The target is a bacterial polymerase beta nucleotidyltransferase domain-containing protein.

Target sequence: MKFEIKENLKNLRLETIEDLKRFLKEFFKNEQVNIYLFGSRAREDNTPFSDVDIGFLADHDISDKLVLLREVLEESNFPYKVDLVDLSSNGELLKIALKEGKRWL

Starting antibody Fv, with heavy and light chains each numbered sequentially: VH: EVQLVQSGAEVKKPGSSVKVSCKASGGIFSNQAYSWVRQAPGQGLEWMGAIALILDTTNYAQKFQGRVTITADESTSTAYMELSSLRSEDTAVYYCARDLSSIGALFYWGQGTLVTVSS VL: NFMLTQPHSVSESPGKTVTISCTRSSGSIGDDRVQWYQQRPGSAPTTVIYESDLRQSGVPDRFSGSIDSSSNSASLTISGLKTEDEADYYCQSEDESLGVVIFGGGTKLTVL

Backbone model:
Amino acid sequence: MKFEIKENLKNLRLETIEDLKRFLKEFFKNEQVNIYLFGSRAREDNTPFSDVDIGFLADHDISDKLVLLREVLEESNFPYKVDLVDLSSNGELLKIALKEGKRWL
Amino acid sequence: EVQLVQSGAEVKKPGSSVKVSCKASGGIFSNQAYSWVRQAPGQGLEWMGAIALILDTTNYAQKFQGRVTITADESTSTAYMELSSLRSEDTAVYYCARDLSSIGALFYWGQGTLVTVSS
Amino acid sequence: NFMLTQPHSVSESPGKTVTISCTRSSGSIGDDRVQWYQQRPGSAPTTVIYESDLRQSGVPDRFSGSIDSSSNSASLTISGLKTEDEADYYCQSEDESLGVVIFGGGTKLTVL
């Protein structure tokens, strides 16, 4: 699974924020999770090099899946630094994501 | 596992009020949003309003504005809906339903509370 | 607010496929997420489809959701119909600008 995902990712064009959104929808297919873009890119006051802040909210433990996702993105050709946040355990960031974020899933 | 358990059926007179409770288990109560949805006999689902706890906000459907009050008690993990000035057409099953954190998808539903308004 | 219009009833035989429509009266169906709920007689609703085309955990893959921008509608499709699928089905969307939830009128599915 991890190896196959990494090989398939090398063959995918993961270059834009929209590419990331599409990838995450597929990666979490058949799971009940809310996904938010938040931070400067959601506010639209980012620079071209700003981090991509992505928050995840679920009613079940997704920590193992987030570790896998982080590894896949770290080894990909995606040009942006992605911060993956489990919002279930961070109420302050959850509040930010809900107030100013864009819900992707 | 997430569960929503509602208070029992009630019989009320016109002009009175009813307060239905919804006790939640599973997840972090303060990270969640709770909607109230009612269904009159033989009728469809009707959204009444919701509370988003982390945002400390409450939204109501225009039809119920002024008659409905939605609250929550974090210490007991319980959401409440109070409907005042009851009329016979308020006879319905009242459901609480939960989204993860915002009003959108109602993933979990309580068992429903029958409120009968009769003279 | 917009309205969501569903057919009052649909019927089909076991093993066949049925499609339930949900038409939005104003604005674009694709601008807001569509959910589908199943309600069996005497029971609370349960979620079948969320985010227009994703199945909730435990829902069989014979249930699917879709969006058609040209007809400004969402659809719930149930293939391989079983008698246990006999229920009322509701579509629902959120008006994010107002923070309100809107339900369709519901569709009674009869499996003959």
């Amino acid at each position: 699974m991890k190896f196959e995902i990494k090989e398939n990712l090398k063959n995918l064009r993961l270059e834009t924020i929209e590419d990331l959104k599409r990838f995450l929808k597929e990666f979490f297919k058949n799971e009940q999770v809310n996904i938010y873009l938040f931070g400067s890119r959601a506010r639209e006051d980012n620079t071209p090099f700003s981090d991509v802040d992505i928050g995840f909210l679920a009613d079940h433990d997704i920590s193992d899946k987030l570790v896998l996702l982080r590894e896949v993105l770290e080894e990909s050709n995606f040009p942006y630094k992605v911060d993956l946040v489990d919002l279930s355990s961070n109420g302050e960031l959850l509040k930010i994501a809900l107030k100013e974020g864009k819900r992707w899933l | 596992e997430v569960q929503l358990v509602q208070s029992g059926a009630e019989v009320k007179k016109p002009g009175s009020s009813v307060k239905v409770s919804c006790k939640a288990s599973g997840g972090i109560f303060s990270n969640q949003a709770y909607s109230w949805v009612r269904q009159a006999p033989g009728q469809g689902l009707e959204w009444m309003g919701a509370i988003a706890l982390i945002l400390d906000t409450t939204n109501y459907a225009q039809k119920f504005q002024g008659r409905v009050t939605i609250t929550a008690d974090e210490s007991t993990s319980t959401a409440y809906m109070e409907l005042s000035s009851l009329r016979s057409e308020d006879t319905a099953v009242y459901y609480c339903a939960r989204d993860l954190s915002s009003i959108g998808a109602l993933f979990y539903w309580g068992q429903g509370t029958l409120v009968t308004v009769s003279s | 607010n917009f309205m969501l219009t569903q057919p009052h009833s649909v019927s089909e035989s076991p093993g066949k496929t049925v499609t339930i429509s949900c038409t939005r009266s104003s604005g674009s169906i694709g601008d807001d997420r569509v959910q589908w709920y199943q309600q069996r007689p005497g029971s609370a609703p349960t979620t079948v489809i969320y985010e227009s085309d994703l199945r909730q955990s435990g829902v069989p893959d014979r249930f699917s959701g879709s969006i058609d921008s040209s007809s400004n509608s969402a659809s719930l499709t149930i293939s391989g119909l079983k008698t246990e699928d006999e229920a009322d089905y509701y579509c629902q969307s959120e008006d994010e600008s107002l923070g309100v939830v809107i339900f369709g009128g519901g569709t009674k599915l009869t499996v003959l």

Every structure and outcome here is computed, and none has been confirmed by experiment.

Step 1. Are the swaps heavy Ala52Leu and light Leu54Phe, made together, likely to hurt the interaction with the target?

Prediction: No, they should help greatly. Light Leu54 only grazes target Leu105, whereas the larger phenylalanine rests against target Phe28, Lys29, Asn30 and Leu105. Heavy Ala52 has no lasting contact, and leucine just reaches target Leu98. Better surface coverage may explain the gain, though neither swap can be credited alone. Both enter the working design.

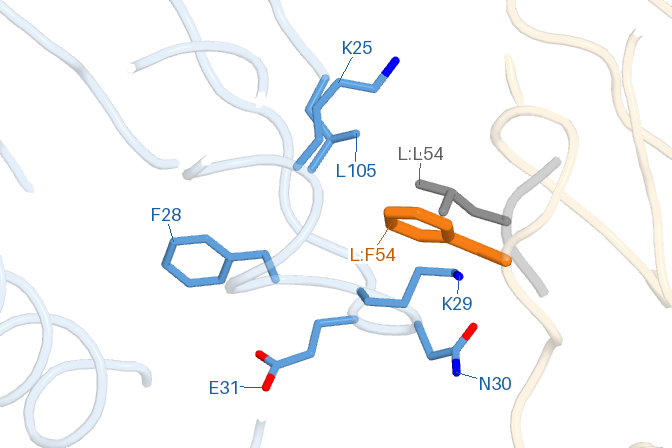
Light Leu54Phe, with the old side chain in gray, the new one in orange, and target residues including Phe28, Lys29, Asn30 and Leu105 in blue. These views use one predicted model apiece and draw its polar contacts as dashes; some don't hold up in repeat predictions, and the text doesn't count them.

Step 2. Does light Phe54Asn make the binder stick better?

Prediction: No, modelled binding stays roughly where it was. Asparagine gives up the ring's broad packing but still touches target Asn30 and hydrogen bonds to its backbone. The polar contact may offset the loss, so a ring seems optional here. The working design keeps phenylalanine.

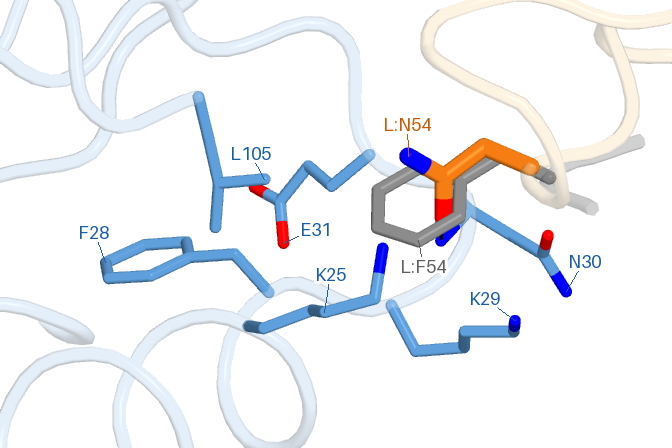
Light Phe54Asn beside target Phe28, Lys29, Asn30 and Leu105.

Step 3. Does heavy Ser102Trp help or hurt?

Prediction: Neither. Serine hydrogen bonds to target Arg103, which tryptophan only brushes despite its size. The backbone of heavy Ile103 picks up a bond to that arginine, perhaps compensating. Serine stays.

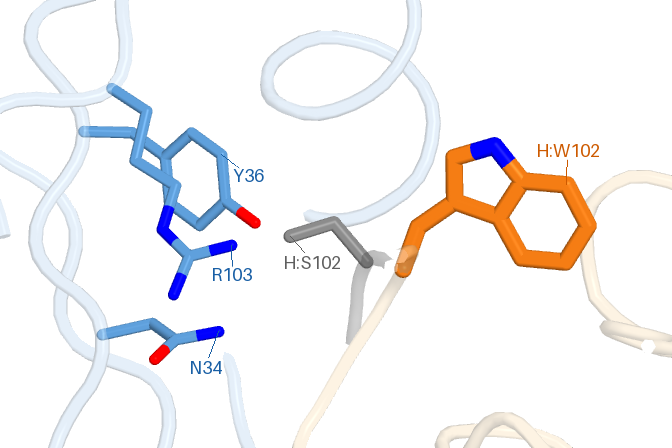
Heavy Ser102Trp near target Asn34, Tyr36 and Arg103.

Step 4. If the heavy Leu55Tyr variant were built, would it beat the working design?

Prediction: Probably not; it would fall far short. Leucine lies against Lys95, Leu98 and Lys99 on a target helix. With tyrosine, the complex cannot be placed reliably, so there are no new contacts to read. The ring may be too bulky for this spot, and leucine is retained.

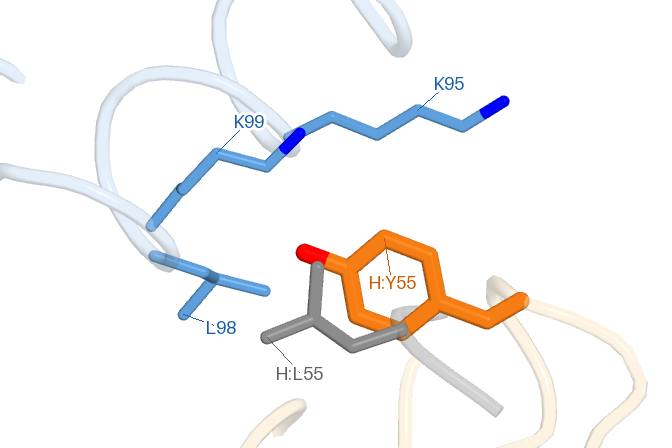
Heavy Leu55Tyr with target Lys95, Leu98 and Lys99.

Step 5. Does heavy Tyr108Phe push affinity up or down?

Prediction: Neither direction, as far as computed affinity goes. Removing the hydroxyl costs a hydrogen bond to target Gln32 and leaves the ring skimming target Gln32 and Asp59. That bond appears dispensable, though the working design keeps tyrosine.

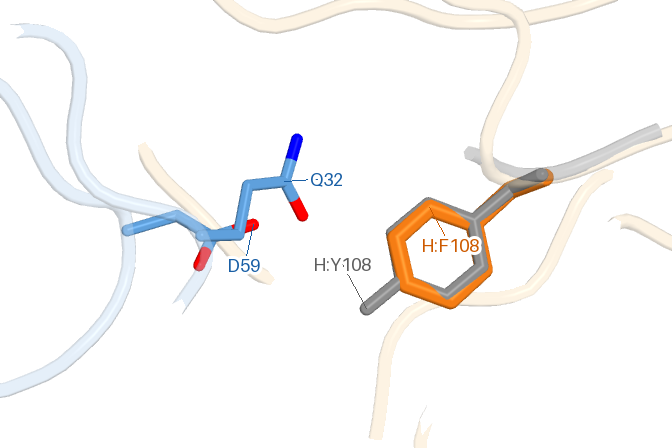
Heavy Tyr108Phe next to target Gln32 and Asp59.

Step 6. Does pairing heavy Phe107His with light Tyr50Arg raise, lower or preserve binding?

Prediction: It lowers predicted binding. Histidine keeps phenylalanine's contact with target Gln32 and adds a hydrogen bond to it. Light Tyr50, a framework residue, bonds to the backbone of target Asn30 and Glu31; arginine instead reaches the backbone of target Val33 and touches target Leu105, bringing its positive charge near target Arg103. Repulsion and the lost loop contacts may outweigh the gains, but the swaps are not separated. Neither is kept.

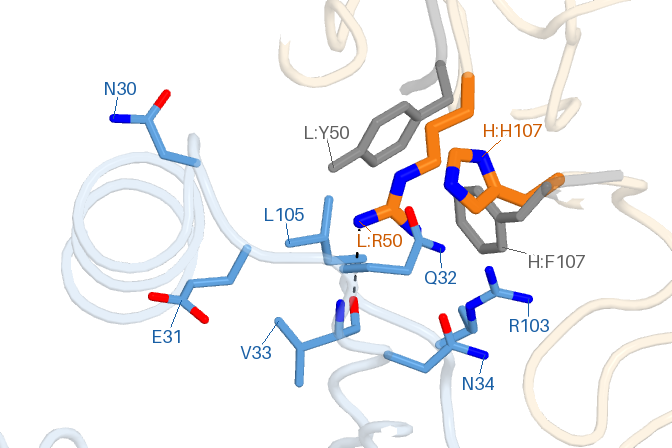
Light Tyr50Arg and heavy Phe107His among target Asn30, Glu31, Gln32, Val33, Arg103 and Leu105.

Step 7. Is light Tyr50Ile likely to hurt the interaction?

Prediction: Yes, it likely does. Isoleucine touches target Leu105 but has no hydroxyl to bond with the backbone of target Asn30 and Glu31. Both a charged and a nonpolar replacement let go of this loop, suggesting that tyrosine's hold on it matters. Tyrosine remains.

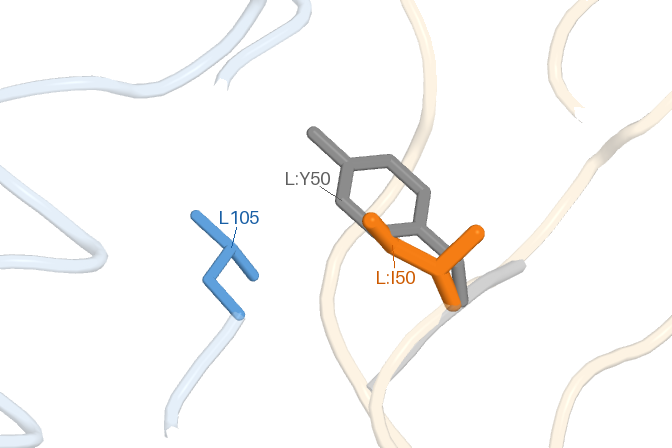
Light Tyr50Ile near target Leu105, with the old binder laid onto the new pose.

Step 8. Does heavy Gln32Tyr make the binder stick better?

Prediction: Yes, modelled binding improves. Glutamine in this first heavy loop hydrogen bonds to target Asp59. Tyrosine instead leans on target Leu57 and bonds to the backbone of target Ala58. A ring with a polar tip plausibly suits a strand offering both nonpolar surface and backbone partners. The gain comes despite lost salt bridges from heavy Arg98 to target Asp59 and from light Glu51 to target Arg103. The swap joins the working design.

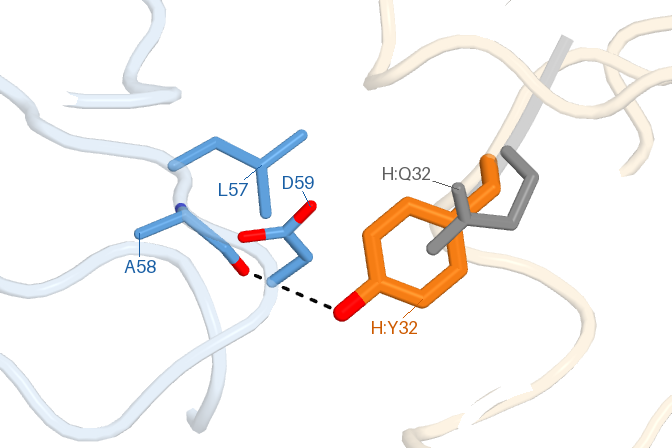
Heavy Gln32Tyr alongside target Leu57, Ala58 and Asp59.

Step 9. Do heavy Leu55Arg and light Asp53Gly together help or hurt?

Prediction: They hurt badly, and no trustworthy arrangement of the complex emerges. Arginine would put a positive charge where leucine meets target Lys95, Leu98 and Lys99, while glycine removes a side chain that grazes target Lys29 and Asn30. Repulsion from the helix lysines is plausible, but either swap could be responsible. Both are dropped.

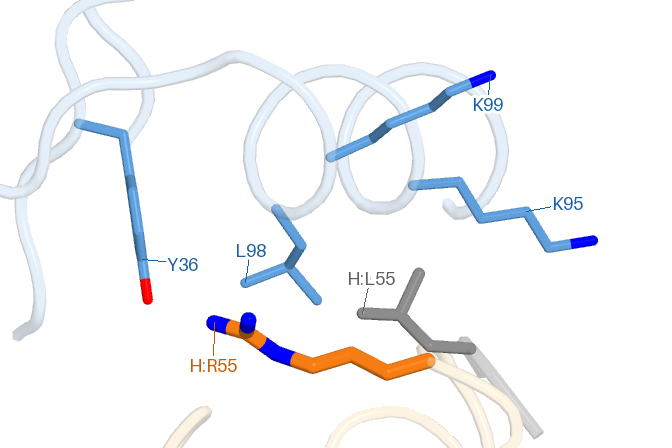
Heavy Leu55Arg with target Tyr36, Lys95, Leu98 and Lys99.

Step 10. Would a variant carrying heavy Phe107Tyr and light Arg33Tyr beat the working design?

Prediction: Probably not; it would trail by a wide margin. Either ring at heavy position 107 rests on target Gln32. Light Arg33 lies against target Arg103 despite their like charges, and tyrosine moves to target Leu105 and the backbone of target Trp104. Heavy Ser102 also loses contact with target Tyr36 and Arg103. Reduced packing around that arginine may be the cost, though the blame cannot be divided. Neither swap carries forward.

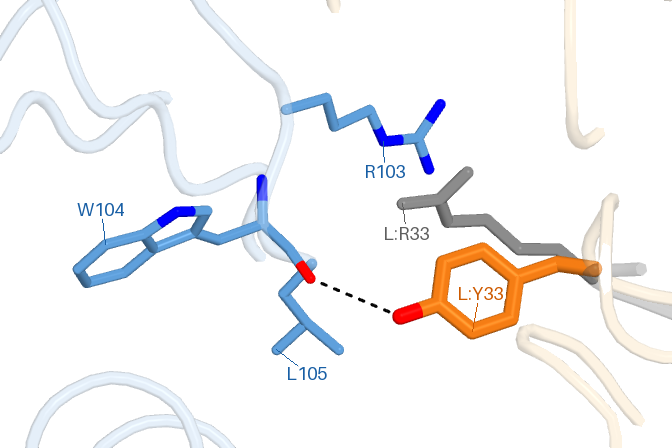
Light Arg33Tyr beside target Arg103, Trp104 and Leu105.

Step 11. Does heavy Ser101Asp push affinity up or down?

Prediction: Expected affinity goes sharply down. Serine, in the third heavy loop, hydrogen bonds to target Asn34 and Tyr36 while nestling against target Leu57 and Leu98. Aspartate keeps the side-chain bonds and adds a salt bridge to target Arg103, but loses the leucine contacts and the backbone bond to target Asn34. A charge is probably costly beside this nonpolar patch, even with a partner. Serine stays.

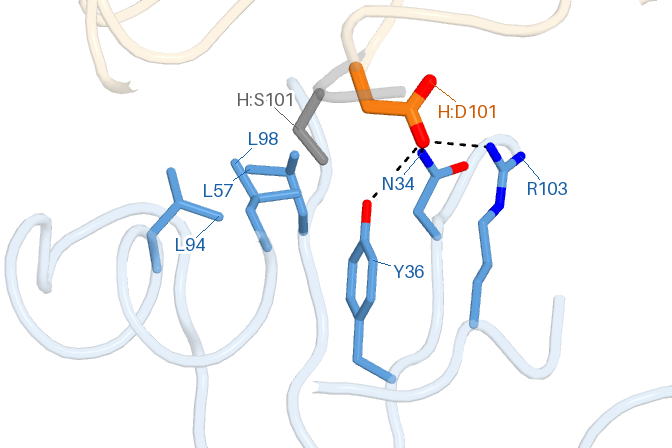
Heavy Ser101Asp amid target Asn34, Tyr36, Leu57, Leu98 and Arg103.

Step 12. Does heavy Ala105Tyr raise, lower or preserve binding?

Prediction: It raises computed binding. Alanine makes no consistent contact, whereas tyrosine lies against target Arg103 and Leu105 and hydrogen bonds to the arginine. It seems to fill unused space with a ring suited to both side chains. Other contacts shift too, with heavy Ser102 trading its bond to target Tyr36 for bonding to target Asn34. The working design takes this swap.

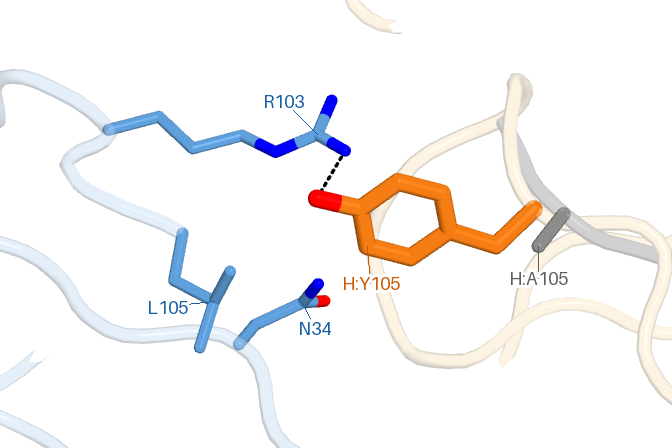
Heavy Ala105Tyr near target Asn34, Arg103 and Leu105.

Step 13. Are heavy Ser101Thr and light Asp53Gln together likely to hurt the interaction?

Prediction: Yes, they likely hurt it severely. Threonine keeps serine's hydrogen bonds and adds contact with target Leu57. Light Asp53 forms a salt bridge with target Lys29 in the working design, and neutral glutamine finds no stable partner. The missing bridge is a reasonable suspect, although this pair alone cannot establish that. Both swaps are set aside.

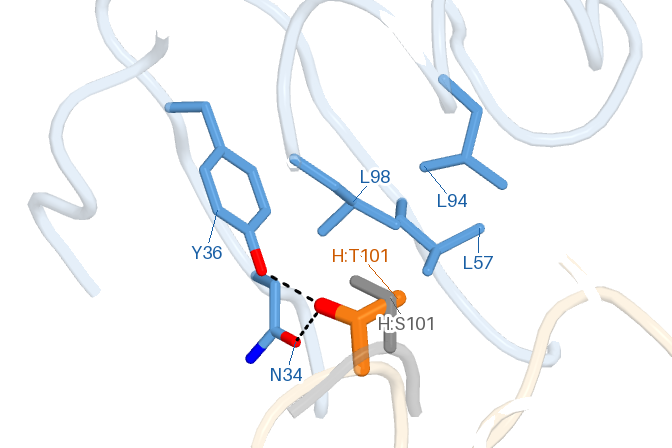
Heavy Ser101Thr with target Asn34, Tyr36, Leu57 and Leu98.

Step 14. Does light Tyr50His make the binder stick better?

Prediction: No, modelled binding becomes much worse. Tyrosine now bonds to the backbone of target Asn30, Glu31 and Gln32, while histidine holds no contact steadily. It is aromatic and polar but probably too short to stand in for tyrosine, which is retained.

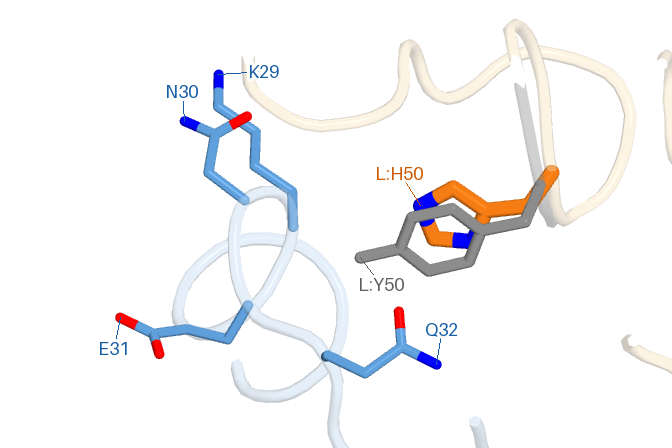
Light Tyr50His by target Lys29, Asn30, Glu31 and Gln32.

Step 15. Does light Arg33Glu help or hurt?

Prediction: It hurts a great deal. Reversing the charge beside target Arg103 might be expected to create a salt bridge, yet glutamate merely brushes target Lys25. Arginine's packing against target Arg103 and its bond to that residue's backbone both disappear, and they seem to be worth more than relief from repulsion. Arginine stays.

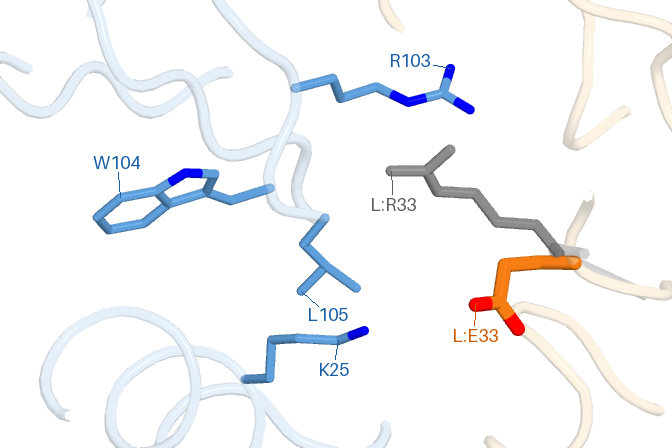
Light Arg33Glu with target Lys25, Arg103, Trp104 and Leu105.

Step 16. If the light Asp53Glu variant were built, would it beat the working design?

Prediction: Probably not; it would fall far behind. Glutamate preserves the charge but loses aspartate's salt bridge to target Lys29 and gains no lasting contact. As with glutamine, the extra carbon may misplace the end of the side chain. Aspartate is kept.

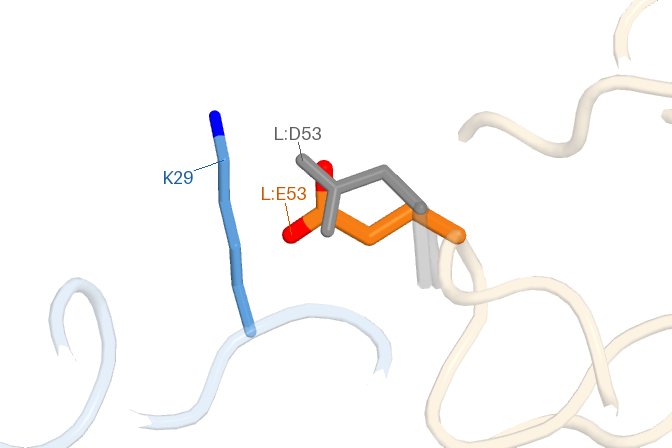
Light Asp53Glu next to target Lys29.

Step 17. Does heavy Ser101Thr on its own push affinity up or down?

Prediction: Computed affinity goes down. The residue's own contacts do not explain this, since threonine keeps those of serine and adds target Leu57. Neighbouring heavy Ser102 loses its bonds to target Asn34, so the added methyl may nudge the loop, although unrelated swaps lose those bonds too. The drop is smaller than in step 13, suggesting that light Asp53Gln adds harm there. Serine remains.

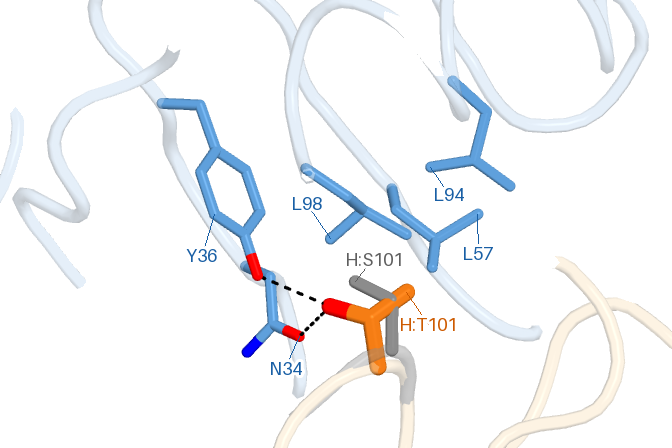
Heavy Ser101Thr among target Asn34, Tyr36, Leu57, Leu94 and Leu98.

The best design overall is the working design from step 12, carrying heavy Gln32Tyr, Ala52Leu and Ala105Tyr with light Leu54Phe. It is predicted to bind far better than the start, and its interface is modelled with confidence.

Final sequence: VH: EVQLVQSGAEVKKPGSSVKVSCKASGGIFSNYAYSWVRQAPGQGLEWMGAILLILDTTNYAQKFQGRVTITADESTSTAYMELSSLRSEDTAVYYCARDLSSIGYLFYWGQGTLVTVSS VL: NFMLTQPHSVSESPGKTVTISCTRSSGSIGDDRVQWYQQRPGSAPTTVIYESDFRQSGVPDRFSGSIDSSSNSASLTISGLKTEDEADYYCQSEDESLGVVIFGGGTKLTVL

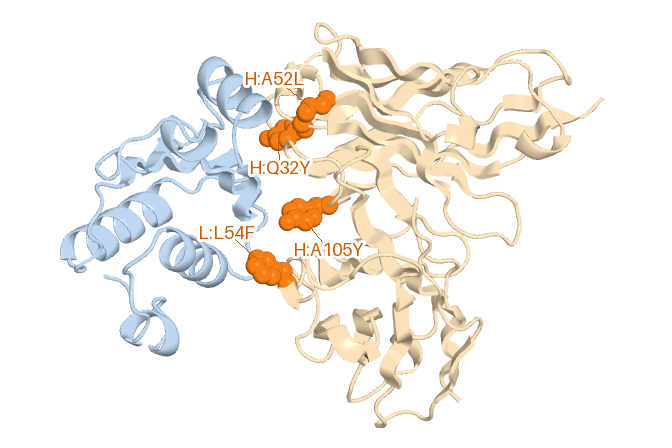
The whole final complex, with the target in pale blue, the binder in pale orange and the side chains that differ from the start as orange spheres.

Against this target, the predictions favor a third heavy loop that fits closely along the strands. Heavy Leu100 supplies packing, a small, neutral heavy Ser101 bonds to target Asn34 and Tyr36, and heavy Tyr105 covers target Arg103 and Leu105. They also favor tyrosine at heavy position 32, although its initial contacts do not all persist, and nonpolar heavy Ile54 and Leu55 sit against the target helix. Heavy Leu52 and light Phe54 are supported only as a pair.

On the light chain, the predictions favor Tyr50 for reaching the backbone of the target's Asn30 to Gln32 loop, a short, acidic Asp53 facing target Lys29, and Arg33 lying against target Arg103. Light position 54 and heavy positions 102 and 108 tolerate the alternatives tried in steps 2, 3 and 5. The changes to avoid, by these predictions, are charge or branching at heavy position 101, a bulky ring and possibly a positive charge at heavy position 55, and replacements of light Arg33, Tyr50 or Asp53, even ones that look conservative or better matched in charge.